# Shaping a nanobody against MJ0652

MJ0652 is a probable RNA-binding protein from the archaeon Methanocaldococcus jannaschii. The site considered here is mostly helical, with some loop and strand, and mixes hydrophobic side chains with charged ones.

Target sequence: MVIFMTEEQKRKLTGKMKRMLRAKAHHLEPVVWVGKEGSEKVIKEVDRQLKERGLIKVKVRKAALLYEDKYEIAEKLAKACDAEVVSVVGHVITLFRPREGWKKYLAKKPKKKVKKDEKIIELFEKFKKKAVKE

Starting nanobody: QLQLVESGGGLVQPGGSLRLSCEASGFTFSNYIMGWYRQAPGKQRELVAFIETGGSTGYADSVKGRFTISRDNAKNTVYLQMNSLRPEDTAIYYCAALLEYSGGYHLYWGKGTPVTVSS

This is the structural model for those sequences.
């Protein structure tokens, strides 16, 4: 039975935690490849690798990008495997699912009440200085 | 793969109307928060309007009541209806797509479509 979380209970890795996990992942080699068959075909293997290792890299082959955006691949794998995306660099997705479970990683005080519109505006403002991409 | 293509810009007189379109491809359109930015000469780029995946909208104060954002998920297209145009609306208008994923957010931009409001 797949357990899913509500939007209000979404896990948030801090910038410090992401930086630490990226450092731990630096020397890792990819253990799963997404090819022309798409991200759905590798969900079981990604889940197995996360259960075994907790922190893994997934390589996205060019053929997969004909049909899926790499960030959509990352989100799909993360949601299906109860994991968080640590980074997406080039064609490599770094995924994390703590082998000890998520309890110590959940935000304990997500009580800062931010209206949804204000959050969306803030996100767009954060990116307003980026050049046009792709 | 991923593309955002704006159209519908041009020259219009004050008080006139234009409808901008942005056709998206290479991603699952219904999963993205869509928006329009604009950048006038000598000014910073500013958010004009956004529309969430569920259809909720938001607008900059400077355009409320005059501009309407909408989306058609079946056509992978977002629109900006601009009415009662003023010279200060002159800018390059950019379509944007914002993806929320478990690692954060990512924003894609279009190439822009120019709008000039002038006599």
């Amino acid at each position: 039975m797949v357990i899913f979380m509500t939007e209000e209970q979404k896990r948030k890795l801090t910038g410090k935690m992401k930086r630490m996990l990226r450092a731990k992942a630096h020397h890792l080699e990819p253990v799963v490849w997404v090819g022309k068959e798409g991200s759905e075909k590798v969900i079981k293997e990604v889940d197995r690798q996360l259960k075994e290792r907790g922190l893994i890299k997934v390589k996205v082959r060019k053929a997969a990008l004909l049909y899926e955006d790499k960030y959509e691949i990352a989100e799909k794998l993360a949601k299906a495997c109860d994991a968080e995306v640590v980074s997406v660099v080039g064609h490599v997705i770094t995924l994390f699912r703590p082998r000890e479970g998520w309890k110590k990683y959940l935000a304990k005080k997500p009580k800062k009440k931010v209206k949804k519109d204000e959050k969306i505006i803030e996100l767009f403002e954060k990116f307003k200085k980026k050049a046009v991409k792709e | 793969q991923l593309q955002l293509v704006e159209s519908g810009g041009g020259l219009v007189q004050p008080g006139g109307s234009l409808r901008l379109s942005c056709e998206a491809s290479g991603f699952t359109f219904s999963n993205y928060i869509m928006g329009w930015y604009r950048q006038a000469p000598g000014k910073q780029r500013e958010l004009v309007a956004f529309i969430e995946t569920g259809g909720s909208t938001g607008y900059a104060d400077s355009v409320k009541g005059r501009f309407t954002i909408s989306r058609d998920n079946a056509k992978n297209t977002v629109y900006l209806q601009m009415n009662s145009l003023r010279p200060e609306d002159t800018a390059i208008y950019y379509c944007a797509a914002l993806l929320e994923y478990s690692g954060g957010y990512h924003l894609y931009w279009g190439k822009g479509t120019p709008v000039t409001v002038s006599s």

All structures and binding outcomes here were computed, not measured. Residues are numbered sequentially along each chain, without an antibody numbering scheme. Each candidate was built from and compared with the parent sequence, meaning the best design up to that point.

## The binder's CDR2 and CDR3 loops

Our model estimated that F to K at position 50, in CDR2, diminished binding. The replacement traded an aromatic ring for a flexible, charged side chain, but neither this candidate nor the starting nanobody could be placed reliably on the target, so contacts offered no explanation.

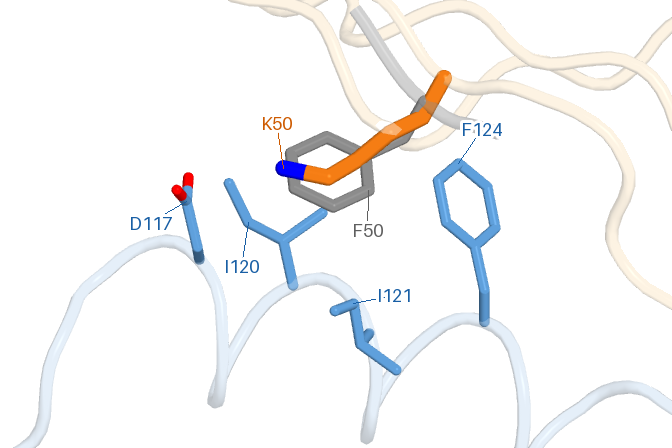
F to K at position 50, with the old side chain in gray, the new one in orange, and target D117, I120, I121 and F124 in blue. The close-ups each come from a single predicted structure, whose polar contacts are dashed; some don't hold up in repeat predictions, and the text doesn't count them.

The predicted effect of L to F at position 107, in CDR3, was neutral. With either hydrophobic side chain, the binder's placement remained uncertain, and leucine stayed.

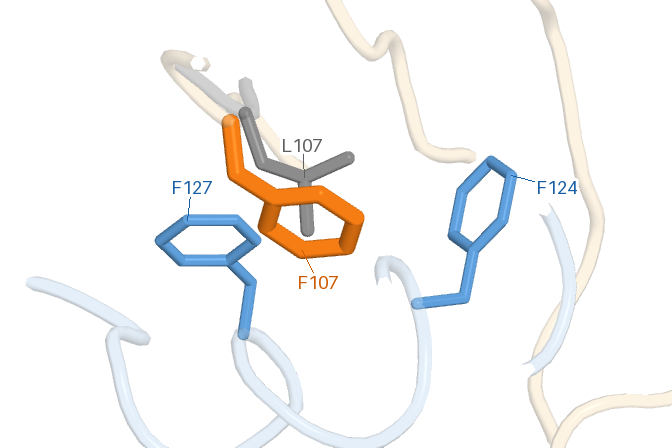
L to F at position 107, with target F124 and F127.

Our model suggested that L to K at position 99, also in CDR3, hindered recognition of the target. Again there was no dependable complex to interpret, and the starting nanobody remained the parent sequence.

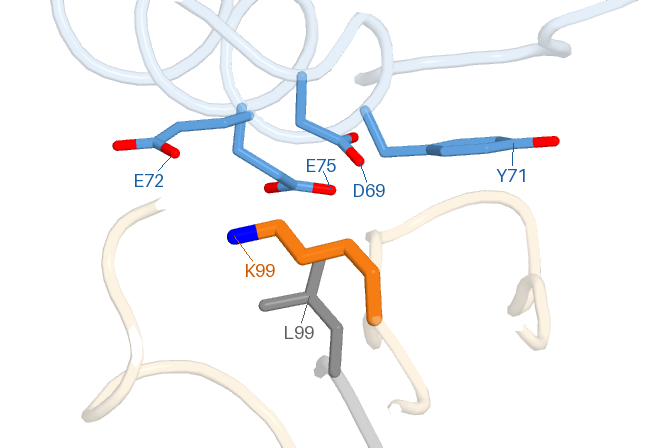
L to K at position 99, with target D69, Y71, E72 and E75.

The next candidate combined E to L at position 52, G to E at position 58 and H to R at position 106. Relative to the parent sequence, it was predicted to be a far better binder, and all three replacements were carried forward. A defined complex emerged: in CDR2, L52 rested against target I120 and E58 against target I120 and F124, while R106 in CDR3 met target Y71. Leucine plausibly suited that hydrophobic surface better than glutamate, and E58 offered side-chain carbons that glycine lacks, but this candidate alone could not apportion the credit.

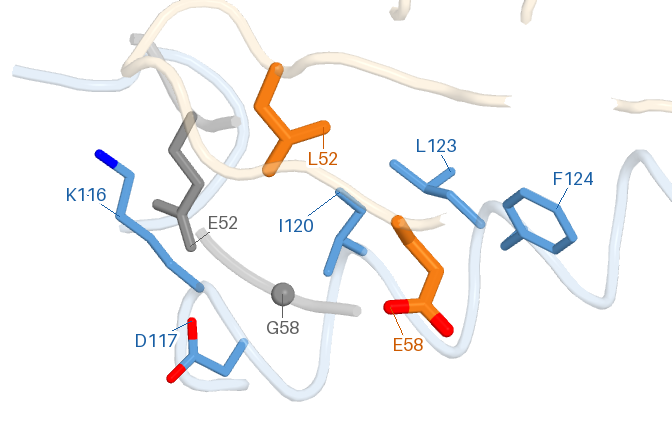
E to L at position 52 and G to E at position 58, with target K116, D117, I120, L123 and F124.

## Polar and hydrophobic contacts across the loops

Our model estimated that T to S at position 53, Y to F at position 101 and S to G at position 102 together weakened binding. Position 53 had no consistent partner in either form, and position 102 kept its backbone hydrogen bond to target E75. The ring at 101, stripped of its hydroxyl, still touched target Y71 but exchanged E75 for V85 and V88. Elsewhere, binder T28 lost its hydrogen bond to target K76, and binder E100 its salt bridge to target K119. Those losses may have outweighed the new packing.

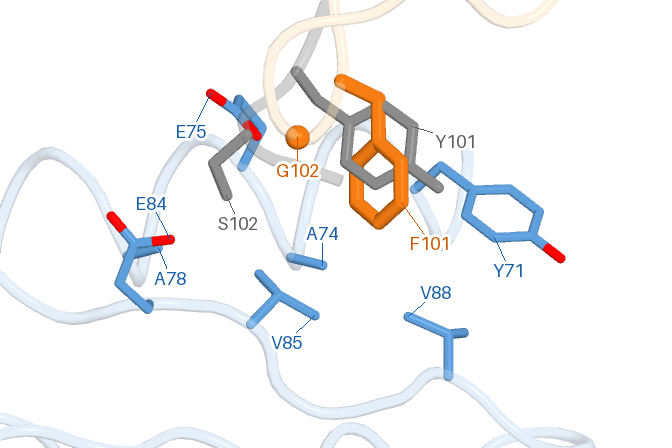
Y to F at position 101 and S to G at position 102, with target residues including Y71, E75, V85 and V88.

The combined effect of T to R at position 28, E to L at position 100 and R to V at position 106 on predicted binding was severely detrimental. In the parent sequence, T28 in CDR1 hydrogen-bonded to target E72 and K76, E100 paired with target K119, and R106 lay against target Y71. The candidate had no reliable placement. Disturbing several attachment points at once may have been too much, though no single replacement could be blamed.

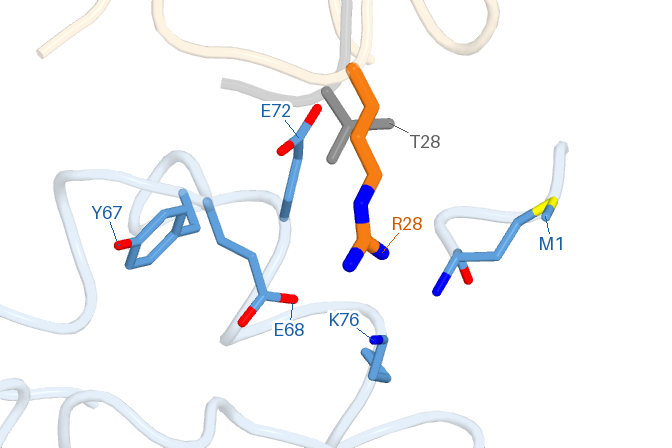
T to R at position 28, with target M1, Y67, E68, E72 and K76.

Our model suggested that L to Y at position 52 greatly hindered recognition. Leucine had nestled against target I120, whereas tyrosine left the complex poorly defined. The larger, rigid ring with its polar tip probably fitted that spot badly.

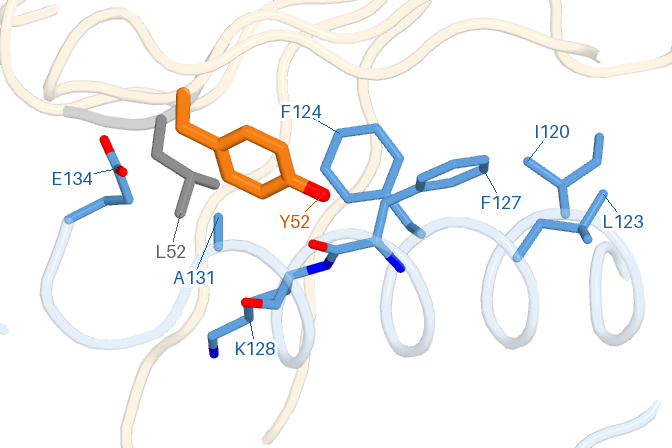
L to Y at position 52, with target residues including I120, L123, F124 and F127.

## Beside target Y71

Relative to the parent sequence, R back to H at position 106 gave a roughly equivalent binder in the model, and arginine stayed. Both side chains lay against target Y71. This reversal implied that the earlier large gain came mainly from position 52, position 58 or both.

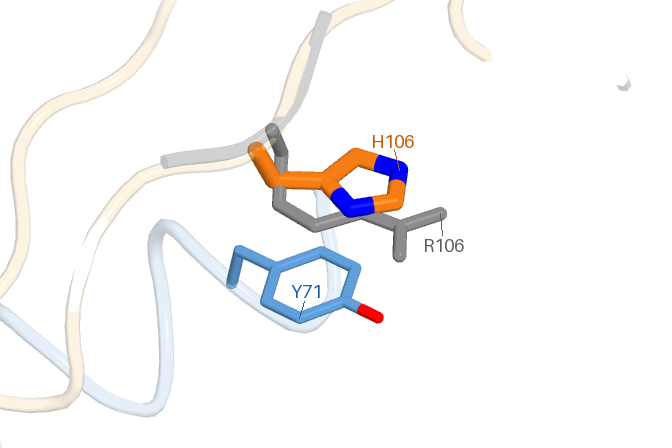
R to H at position 106, with target Y71.

Our model estimated that R to L at position 106 diminished binding. Leucine kept the contact with target Y71 and also reached V2 and F4, but the nanobody shifted. Binder L99 came away from target Y71 and E72, and binder T28 lost its bond to target K76. Histidine had lost the E72 and K76 contacts too without penalty, so the shift or the separation of L99 from Y71 seemed the likelier cause.

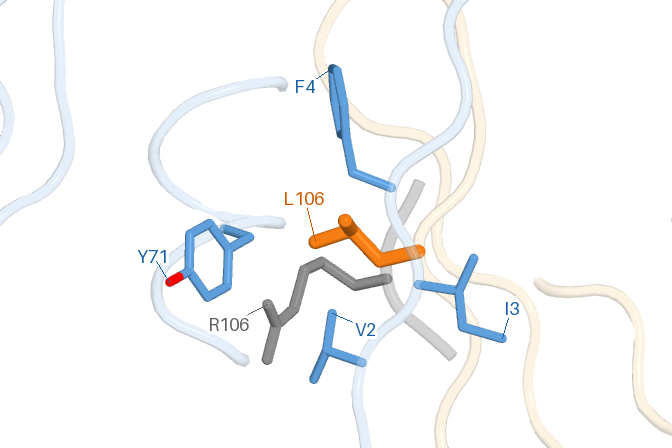
R to L at position 106, with target V2, I3, F4 and Y71.

## Along the target's C-terminal helix

The computed effect of F to M at position 50 was unfavorable. Phenylalanine had spanned target L123, F124 and F127, while methionine reached only the first two. A broad, flat ring probably covered this aromatic patch better than a flexible chain.

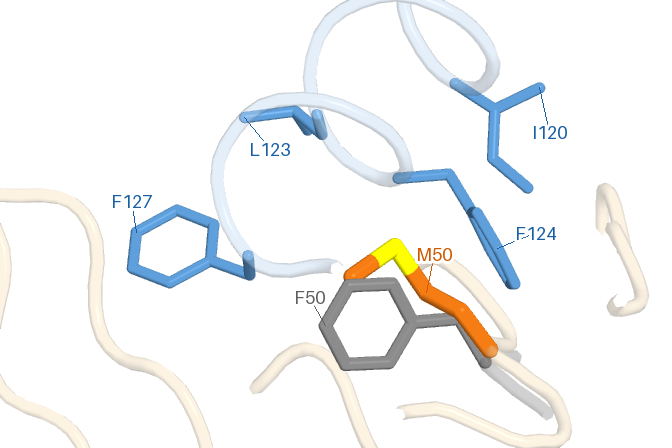
F to M at position 50, with target I120, L123, F124 and F127.

Our model suggested that T to D at position 57 left recognition essentially unaffected, so threonine was retained. Both residues only grazed target I120, and a charge at the rim of the interface could presumably stay in water at little cost.

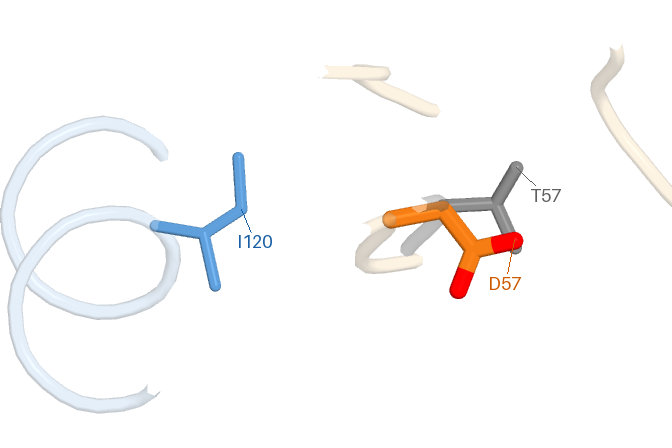
T to D at position 57, with target I120.

Compared with the parent sequence, I to L at position 33, in CDR1, made a far poorer predicted binder. Isoleucine had only brushed target L123, yet with leucine no trustworthy complex remained. So light a contact did not explain the drop, although isoleucine's branching near the backbone might have helped shape the neighboring loops.

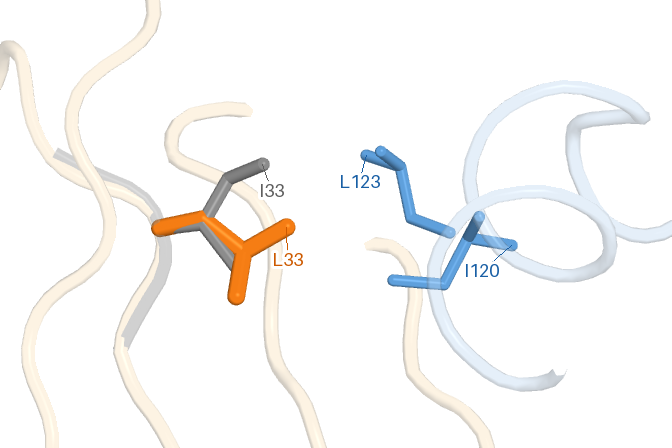
I to L at position 33, with the old binder overlaid on the new pose, and target I120 and L123.

Our model estimated that Y to S at position 105, in CDR3, boosted binding, and this candidate became the parent sequence. Tyrosine had covered target L123, K126 and F127, while serine touched only F127. Binder E100 took over the contacts with L123 and K126, switching its salt bridge from target K119 to K126. The smaller residue apparently made room for a neighbor to pack and pair its charge.

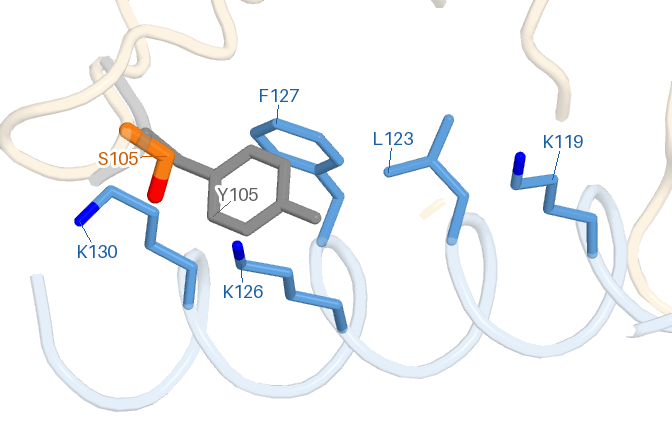
Y to S at position 105, with target K119, L123, K126, F127 and K130.

The predicted effect of L to M at position 98 was slightly favorable, and the replacement was kept. Both residues pressed against target F127, but with methionine, binder L99 regained a contact with target E72 that the previous step had lost. The unbranched chain may have let CDR3 settle a little more comfortably.

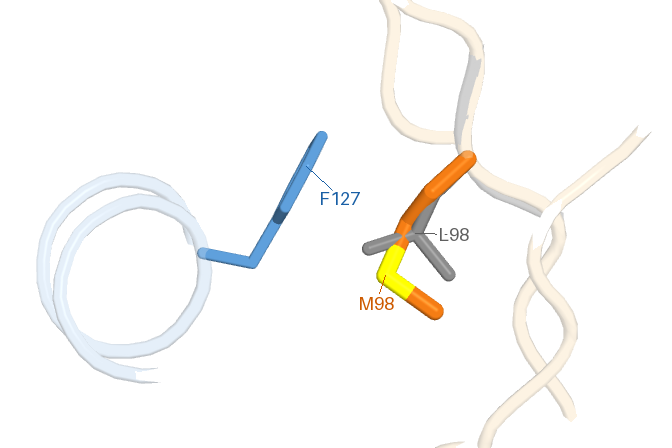
L to M at position 98, with target F127.

## The whole interface

The best design overall carried L52, E58, M98, S105 and R106. It was predicted to bind far better than the starting nanobody, with moderate confidence in the modelled interface.

Final sequence: QLQLVESGGGLVQPGGSLRLSCEASGFTFSNYIMGWYRQAPGKQRELVAFILTGGSTEYADSVKGRFTISRDNAKNTVYLQMNSLRPEDTAIYYCAAMLEYSGGSRLYWGKGTPVTVSS

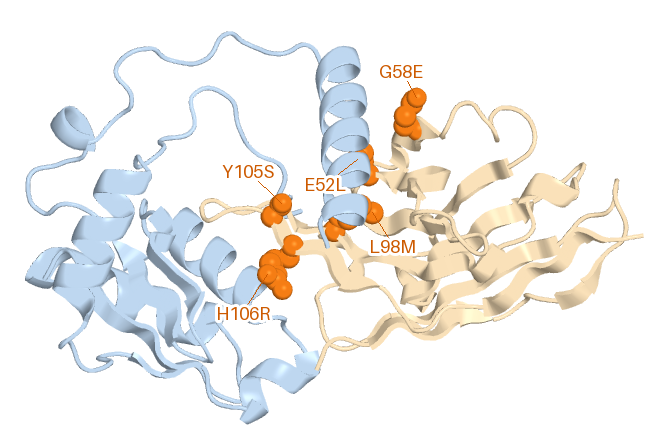
The final complex, with the target in pale blue, the binder in pale orange, and side chains that differ from the start as orange spheres.

The predictions favored a binder that covered the hydrophobic stripe of target I120, L123, F124 and F127. That meant an aromatic ring at binder position 50, leucine at 52 together with glutamate at 58, and a flexible hydrophobic chain at 98, supported by framework L47. Small serine was preferred to tyrosine at 105, with binder E100 pairing with target K126.

Around target Y71, E72, E75 and K76, the favored design combined packing from binder L99 and Y101 with hydrogen bonds from T28 and S102, though their individual roles in this complex were not isolated. Arginine and histidine served about equally at 106, and position 57 tolerated a negative charge. The predictions argued against lysine at 50 or 99, methionine at 50, tyrosine at 52, leucine at 106, and even the seemingly mild exchange of isoleucine for leucine at 33.